# Shaping an antibody against the RNase P protein

A phenylalanine sits on a helix of the ribonuclease P protein component from Enterobacterales, offering its aromatic ring to a binder. Our starting antibody Fv meets it with a light-chain loop, while other loops cover the neighboring loop and strands. Every structure and every shift in binding described here is computed, and none has been checked by experiment.

Target sequence: MINLAFPRKLRLLTSNDFRSVFKNHHQFGGMQDIIIISRLNTLGHPRLGFTIAKKYIKKAHERNRIKRLIRESFRLKQHNLLTMDFIVFTKKDFTQINNHTIIEILDKVWNDHYRR

Starting design: VH: QVQLVQSGAEVKKPGASVKVSCKASGYTFTDYGIEWVRQAPRQGLEWMGEILPKVGLTRLNQKFKDRVTMTRDTSTSTVYMELSSLRSEDTAVYYCARIGPGSSMAYWGQGTLVTVSS VL: DIVMTQTPLSLSVTPGQPASISCRSSQSLPDIEGITLLYWYLHKPGQPPQLLIYEASKRGSGVPDRFSGSGSGTDFTLKISRVEAEDVGVYYCMQSLLPPRTFGGGTKVEIK

Co-folded model of the target and the binder:
């Protein structure tokens, strides 16, 4: 049985966690103002962090919607992903874009980071 | 200490391919990504792509996507960049660089001149 | 692609005088947890490029403190407080927010 839960071990939680991704090496990516910054880790599983800037998405419920979509796309893909720490950043206001379209963008962004 | 030594200059005809090597030393090869950047005569710098040697993951500039291949050999601590279907505008000095702090290109190879002439 | 535009295209500077180079990005380079993915490189004649500044304002290893970077959003600046003969070359800004990594067109600094 494949576990698709999103426990705390799959999360970047501290400032040090986030800064470690920027330390000596990362792979960057992105599409349509969804940016991924990533770094190989030694943990045996991927981790996710994100930042949804208030200046791009001003309403809290919209920020929470985007956060849920990022978490869900990661959670469902977690066993296909390389063992990297990922930071997902959004630069654009996505309030006029439906969930399905955002999920399609995220799936394409994740595809570059799959195990081969 | 960190050293990147590239293969020597090459002269090629249009339509051919070139494969430039970049041998790393002075650090743990698989811990850092390698970038490729070129500069044509009287032009600026142009990013071609990158490779993570530990897993072989590449990210290529869309401009070169179908013509560039990046590979590595961890047993010799060497990365390779191959550019196919060469054109005269591909005449350039090609550099490899190792990633450092903040995803910077902190350490550079000496450059490899590739000349494409008919 | 994010376009990086540098001004001026060239500078002629007397040794000991300051120099300032501007870089403008076609899109905002936002601060990500205090980190801005903006870089400065120097390409001296006969040498490979070398890192000067990363994260908009942090000096690379061995880079003298006469070099400083600043700026945010779309506008960034490299300053050399006292230009020395060894500073001759072409200076490039670069962004790494979205692939491909893109460089500015370069600013040539000469001693006069």
């Amino acid at each position: 049985m494949i576990n698709l839960a999103f426990p705390r071990k799959l999360r970047l939680l501290t400032s040090n966690d986030f800064r470690s991704v920027f330390k000596n090496h990362h792979q960057f990516g992105g599409m349509q103002d969804i940016i991924i910054i990533s770094r190989l880790n030694t943990l045996g599983h991927p981790r996710l962090g994100f930042t949804i800037a208030k200046k791009y998405i001003k309403k809290a419920h919209e920020r929470n919607r985007i956060k849920r979509l990022i978490r869900e796309s990661f959670r469902l893909k977690q066993h296909n992903l390389l063992t990297m720490d990922f930071i997902v950043f959004t630069k654009k206001d996505f309030t006029q874009i439906n969930n399905h379209t955002i999920i399609e963008i995220l799936d394409k962004v994740w595809n570059d980071h799959y195990r081969r | 200490q960190v050293q990147l030594v590239q293969s020597g200059a090459e002269v090629k005809k249009p339509g051919a391919s070139v494969k430039v090597s970049c041998k790393a030393s002075g650090y743990t090869f698989t811990d850092y990504g390698i970038e490729w950047v070129r500069q044509a005569p009287r032009q600026g710098l142009e990013w071609m792509g990158e490779i993570l040697p530990k897993v072989g993951l590449t990210r290529l500039n869309q401009k070169f996507k179908d013509r560039v291949t990046m590979t590595r050999d961890t047993s010799t601590s060497t990365v390779y960049m191959e550019l196919s279907s060469l054109r005269s505008e591909d005449t350039a000095v090609y550099y490899c660089a190792r990633i450092g702090p903040g995803s910077s290109m902190a350490y550079w190879g000496q450059g490899t001149l590739v000349t494409v002439s008919s | 692609d994010i376009v990086m535009t540098q001004t001026p295209l060239s500078l002629s500077v007397t040794p000991g005088q300051p120099a300032s180079i501007s870089c403008r990005s076609s899109q905002s380079l936002p601060d990500i947890e205090g980190i801005t993915l903006l870089y400065w490189y120097l390409h001296k004649p006969g040498q490979p490029p070398q890192l000067l500044i990363y994260e908009a304002s942090k000096r690379g290893s061995g880079v003298p403190d006469r070099f400083s970077g600043s700026g945010s959003g779309t506008d960034f600046t490299l300053k050399i407080s006292r230009v020395e003969a060894e500073d001759v070359g072409v200076y490039y800004c670069m962004q790494s927010l979205l692939p491909p990594r893109t460089f500015g067109g370069g600013t040539k600094v000469e001693i006069k």

Antibody residues are marked VH or VL, and all others belong to the target. Numbering runs sequentially along each chain.

## 1. VL S96I

VL S96I, in CDR-L3, leaves predicted binding about the same. The serine only grazes target F28, whereas isoleucine rests against the ring. However, VL P99 loses F28, and VL P30 and VL L97 lose target K91, so the changes may cancel out. The serine stays.

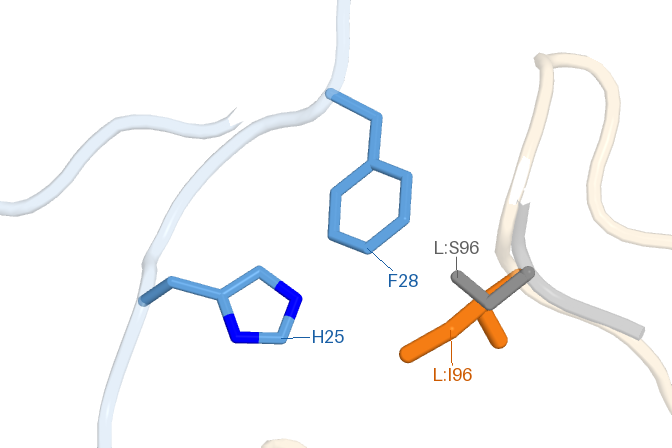
VL S96I beside target H25 and F28, with the old side chain in gray, the new one in orange and target residues in blue. Here and below, any dashes link polar atoms that lie close in one sampled model; the text follows the consensus of the predictions, so the two can differ.

## 2. VL L97E/R101Y

The CDR-L3 pair VL L97E/R101Y brings a large predicted loss. In the starting design, the leucine lies against target I35 and K91, and the arginine against target F28. The mutant cannot be placed reliably on the target. A carboxylate beside nonpolar target I35 could be costly, but either substitution might be responsible, and both are dropped.

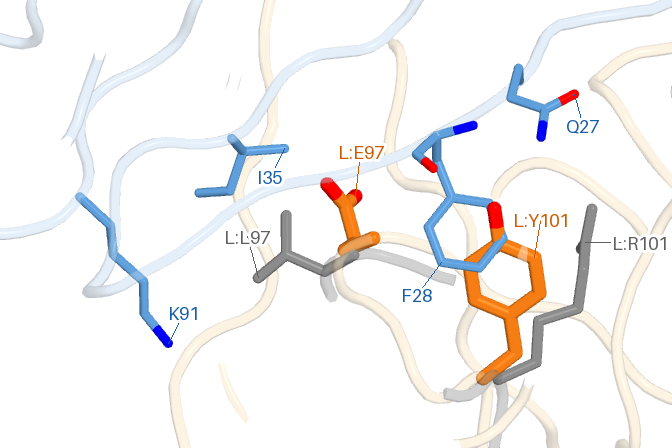
VL L97E/R101Y laid onto the earlier design's pose, with target Q27, F28, I35 and K91.

## 3. VL Q27Y

With VL Q27Y in CDR-L1, predicted binding is stronger. The glutamine hydrogen-bonds to target K91. Tyrosine instead lies against that lysine and hydrogen-bonds to target D33, while VL L97 gives up its K91 contact. The ring plausibly suits the lysine's hydrocarbon stem, with the hydroxyl available for a polar partner. This becomes the best design so far.

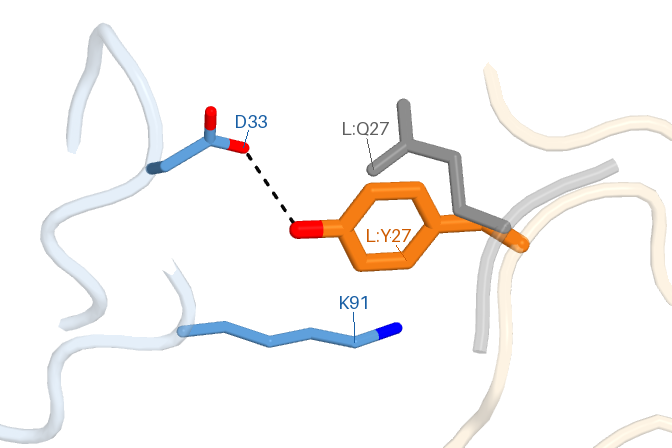
VL Q27Y with target D33 and K91.

## 4. VL I35W

VL I35W is predicted to diminish binding. This CDR-L1 isoleucine touches the helix phenylalanine, target F22, and tryptophan spreads across R19, F22 and K23. Nearby, VL E33 loses a hydrogen bond to target T51. The bulky indole may cover more helix at the expense of the loop's fit, and it is not kept.

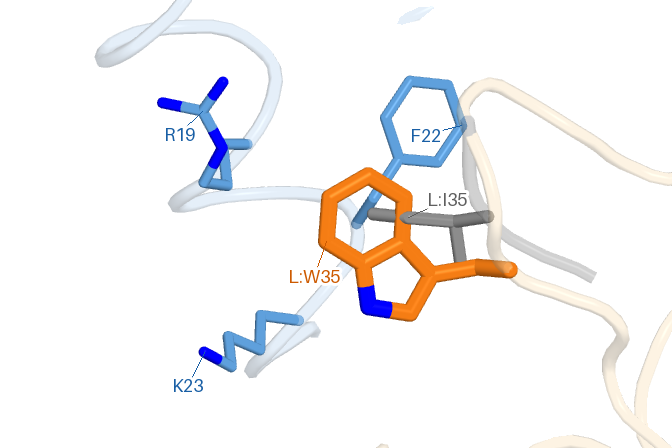
VL I35W with target R19, F22 and K23.

## 5. VL E33F

The CDR-L1 mutant VL E33F scores about level with the best design so far. Glutamate contacts target F18, hydrogen-bonds to T51 and makes a backbone hydrogen bond with R19. Phenylalanine sits against F18 and T51 without those bonds, apparently an even trade of polar contacts for nonpolar ones. The substitution is not carried forward.

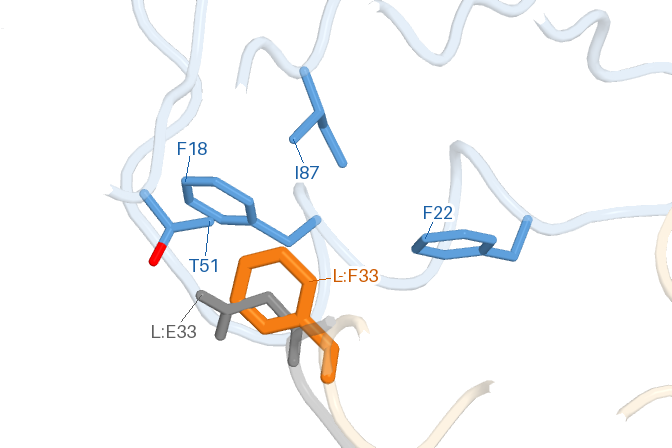
VL E33F among target F18, F22, T51 and I87.

## 6. VH I99K/VL I32H

Predicted binding is weaker with VH I99K/VL I32H. In CDR-H3, an isoleucine that brushes target H25 becomes a lysine lying against H26. In CDR-L1, histidine keeps the isoleucine's partners, target F22 and F89, but offers their rings a more polar surface. VL K58 also ends up near the like-charged target K23. The cost cannot be assigned to either substitution alone, and both isoleucines stay.

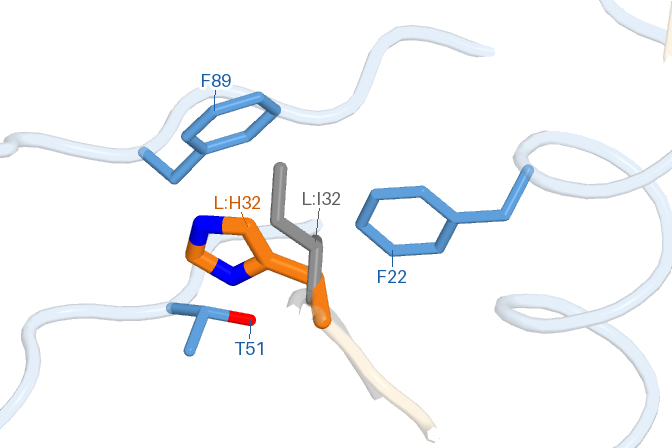
VL I32H with target F22, T51 and F89.

## 7. VL Y39I

VL Y39I makes little difference to predicted binding. The tyrosine, at the end of CDR-L1, hardly reaches target H25, and isoleucine has no lasting target contact. Among other shifts, the backbone of VH G102 swaps its hydrogen bond from target K23 to F22. The position seems peripheral, and the tyrosine is retained.

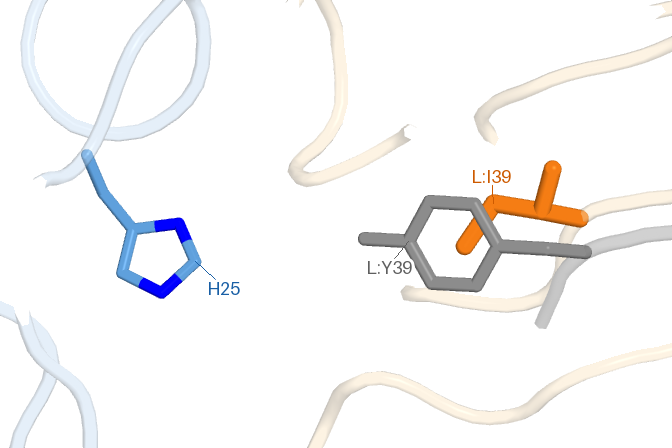
VL Y39I with target H25.

## 8. VH L52N

VH L52N, in CDR-H2, scores far below the best design so far. The leucine nestles against target H26 and L40, while the asparagine mutant yields no dependable bound arrangement. Because the side chains are similar in size, polarity is the likely problem: an amide is costly to bury without hydrogen-bond partners. The leucine stays.

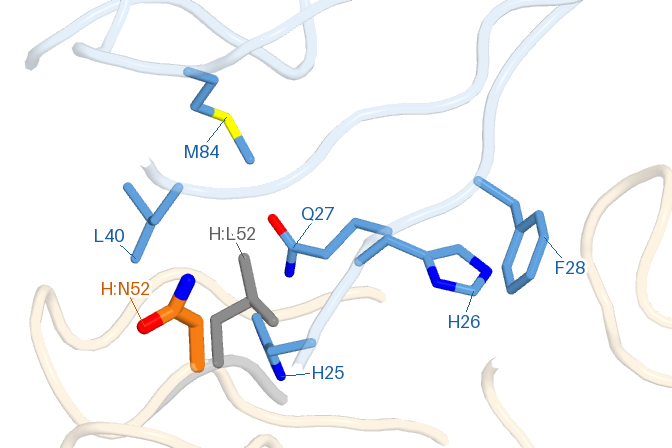
VH L52N with target H25, H26, Q27, F28, L40 and M84.

## 9. VL L37S

Predicted binding holds steady with VL L37S. This CDR-L1 leucine only skims target H25 and I37, and the serine contacts F28 instead. VL E33 gains contact with target F22, while VH G102 loses its backbone bond to target K23. The leucine probably has little packing to lose here, but the swap offers no advantage and is set aside.

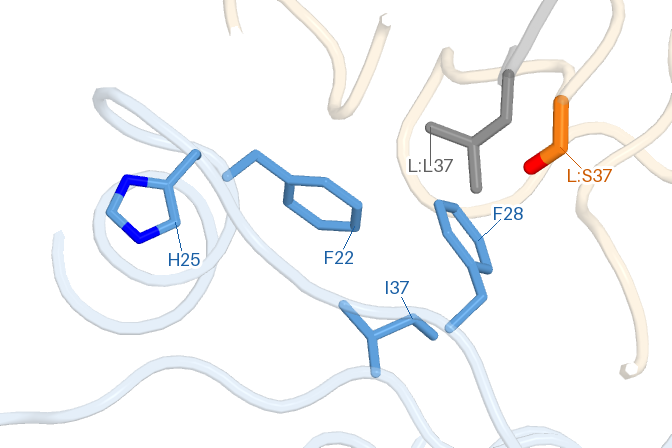
VL L37S with target F22, H25, F28 and I37.

## 10. VL Y27A/S28R

The CDR-L1 mutant VL Y27A/S28R is predicted to bind far worse. Alanine gives up the tyrosine's hydrogen bond to target D33 and most of its contact with K91. Arginine preserves the serine's backbone bond to target K91 but brings positive charge close to target K55. Lost packing and repulsion could both contribute, and neither substitution is kept.

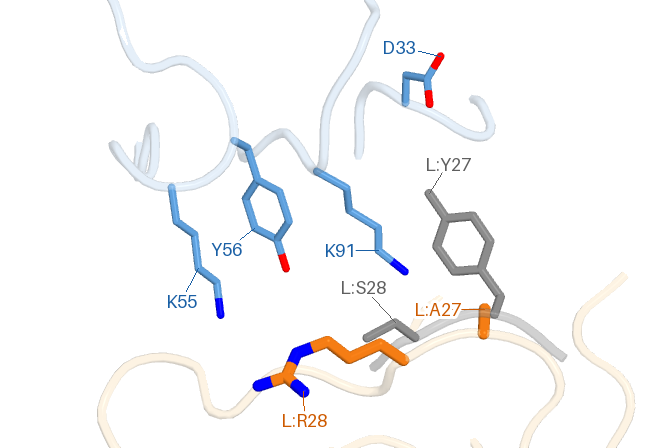
VL Y27A/S28R with target D33, K55, Y56 and K91.

## 11. VL I32L

VL I32L gives a predicted loss. Both isomers touch target F22 and F89, so the direct contacts do not explain it. Elsewhere in CDR-L1, VL P30 loses target F89 and VL E33 loses its bond to target T51, suggesting that moving the side-chain branch alters how the loop sits. Isoleucine remains.

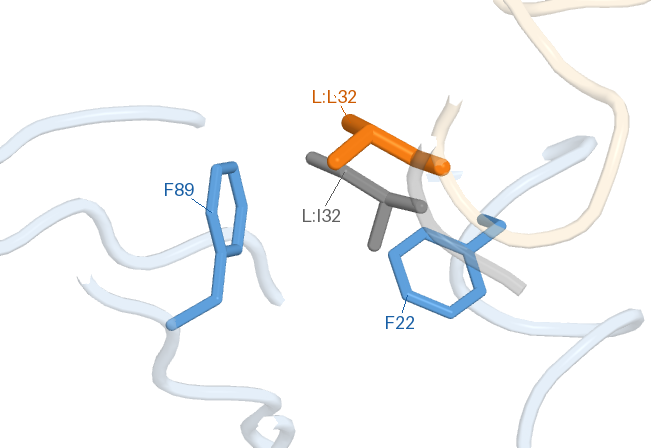
VL I32L with target F22 and F89.

## 12. VL E33I

VL E33I is predicted to boost binding. Isoleucine gives up the glutamate's hydrogen bonds to target R19 and T51 and settles against F18, R19 and F22 on the helix. VL L37 also gains contact with target F22.

Since phenylalanine here is neutral, hydrophobicity alone seems insufficient, and the compact, branched shape may fit the helix better. This mutant, which also carries VL Q27Y, becomes the best design so far.

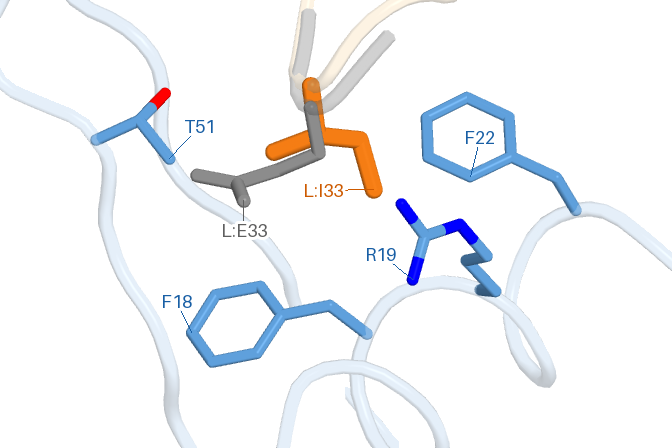
VL E33I with target F18, R19, F22 and T51.

## 13. VL E55Q/P99G

VL E55Q/P99G scores above the best design so far. The CDR-L2 substitution removes a charge from a position that only grazes target F22, before and after. In CDR-L3, the proline's contact with target G29 gives way to a hydrogen bond between the backbones of the glycine and target F28. Glycine has the flexibility and backbone NH that proline lacks, which may allow this pairing.

The heavy chain's contacts shift too: VH W47 and VH E50 engage target Q27, and VH L52 trades target L40 for H26. Neither substitution is tested alone, so the credit cannot be divided. Both are carried forward.

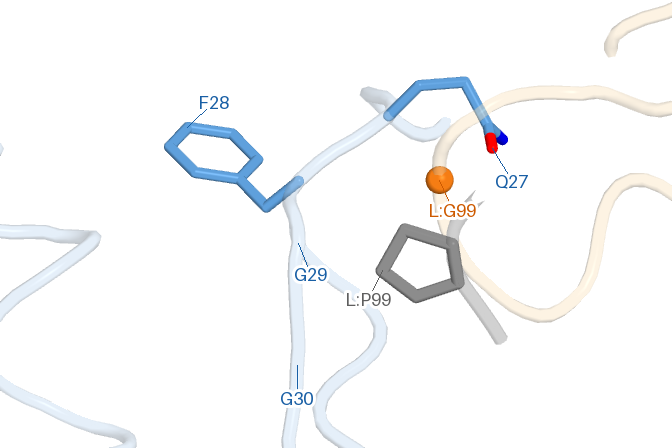
VL P99G with target Q27, F28, G29 and G30.

## 14. VH G33L

With VH G33L in CDR-H1, the antibody is predicted to bind worse. Glycine scarcely meets target N24, while leucine reaches H26. Meanwhile VH L52 moves from target H26 to L40, VH V55 loses L40, and VH R59 loses target Q27. The added bulk appears to displace neighbors that were already well placed, and the glycine stays.

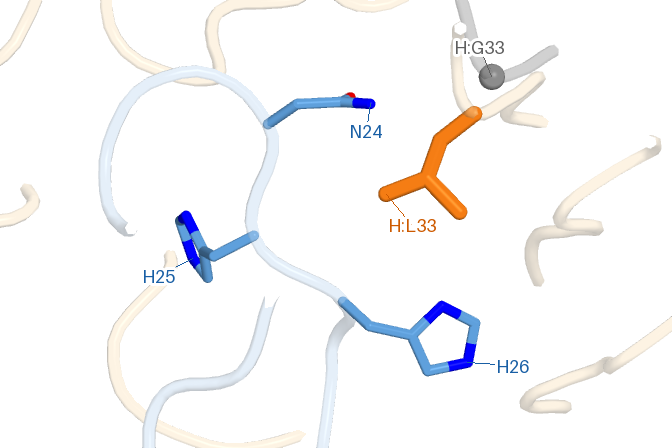
VH G33L with target N24, H25 and H26.

## 15. VH Y32F

VH Y32F leaves predicted binding essentially unchanged. With or without its hydroxyl, this CDR-H1 ring makes only glancing contact with target N24, so the hydroxyl probably contributes little. Across the interface, VL Y27 switches its hydrogen bond from the backbone of target Q32 to D33. The substitution is not adopted.

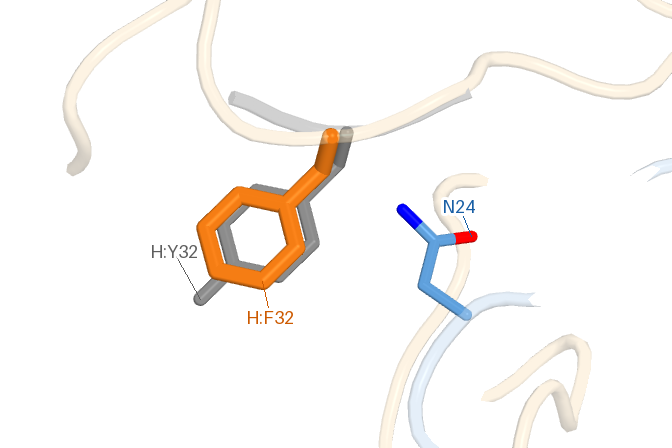
VH Y32F with target N24.

## The final design and what the target wants

The best design overall is mutant 13, which carries VL Q27Y/E33I/E55Q/P99G and an unchanged VH. It is predicted to bind far better than the start, and its interface is modelled with confidence.

Final design: VH: QVQLVQSGAEVKKPGASVKVSCKASGYTFTDYGIEWVRQAPRQGLEWMGEILPKVGLTRLNQKFKDRVTMTRDTSTSTVYMELSSLRSEDTAVYYCARIGPGSSMAYWGQGTLVTVSS VL: DIVMTQTPLSLSVTPGQPASISCRSSYSLPDIIGITLLYWYLHKPGQPPQLLIYQASKRGSGVPDRFSGSGSGTDFTLKISRVEAEDVGVYYCMQSLLGPRTFGGGTKVEIK

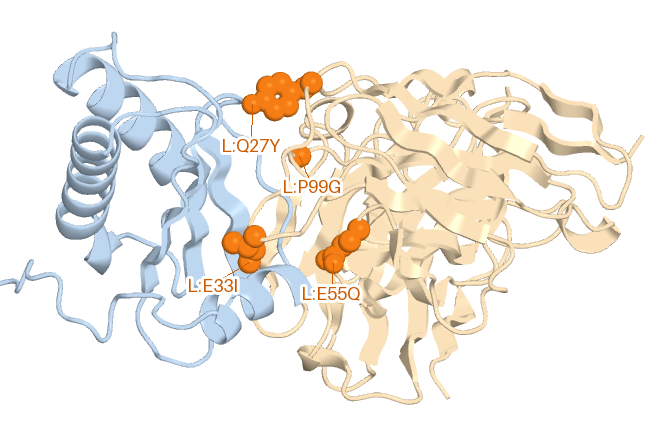
The whole final complex, with the target in pale blue, the antibody in pale orange and the side chains that differ from the start as orange spheres.

Around target F18, F22 and F89, the predictions favor compact hydrophobic side chains, specifically isoleucine at VL 32, 33 and 35. Beside target K91 they favor tyrosine at VL 27, which offers both a ring and a hydrogen bond.

Along the target loop from N24 to F28, the favored design mixes packing with hydrogen bonds. Nonpolar VH L52 meets target H26, with glycine at VH 33 apparently leaving it room, while the small residues VH S103, VL S96 and VL G99 bond to the target's backbone. The VL glycine is supported only in combination with VL Q55. VL L97 against target I35 and VL R101 against target Q27 are best kept, as replacing them together brings a large predicted loss.

The predictions argue against a polar amide at VH 52, extra bulk at VH 33 or VL 35, and even leucine at VL 32. More tentatively, they discourage positive charge near target K55. On this surface, a side chain that touches more of the target is no guarantee of a predicted gain, so check what its neighbors give up.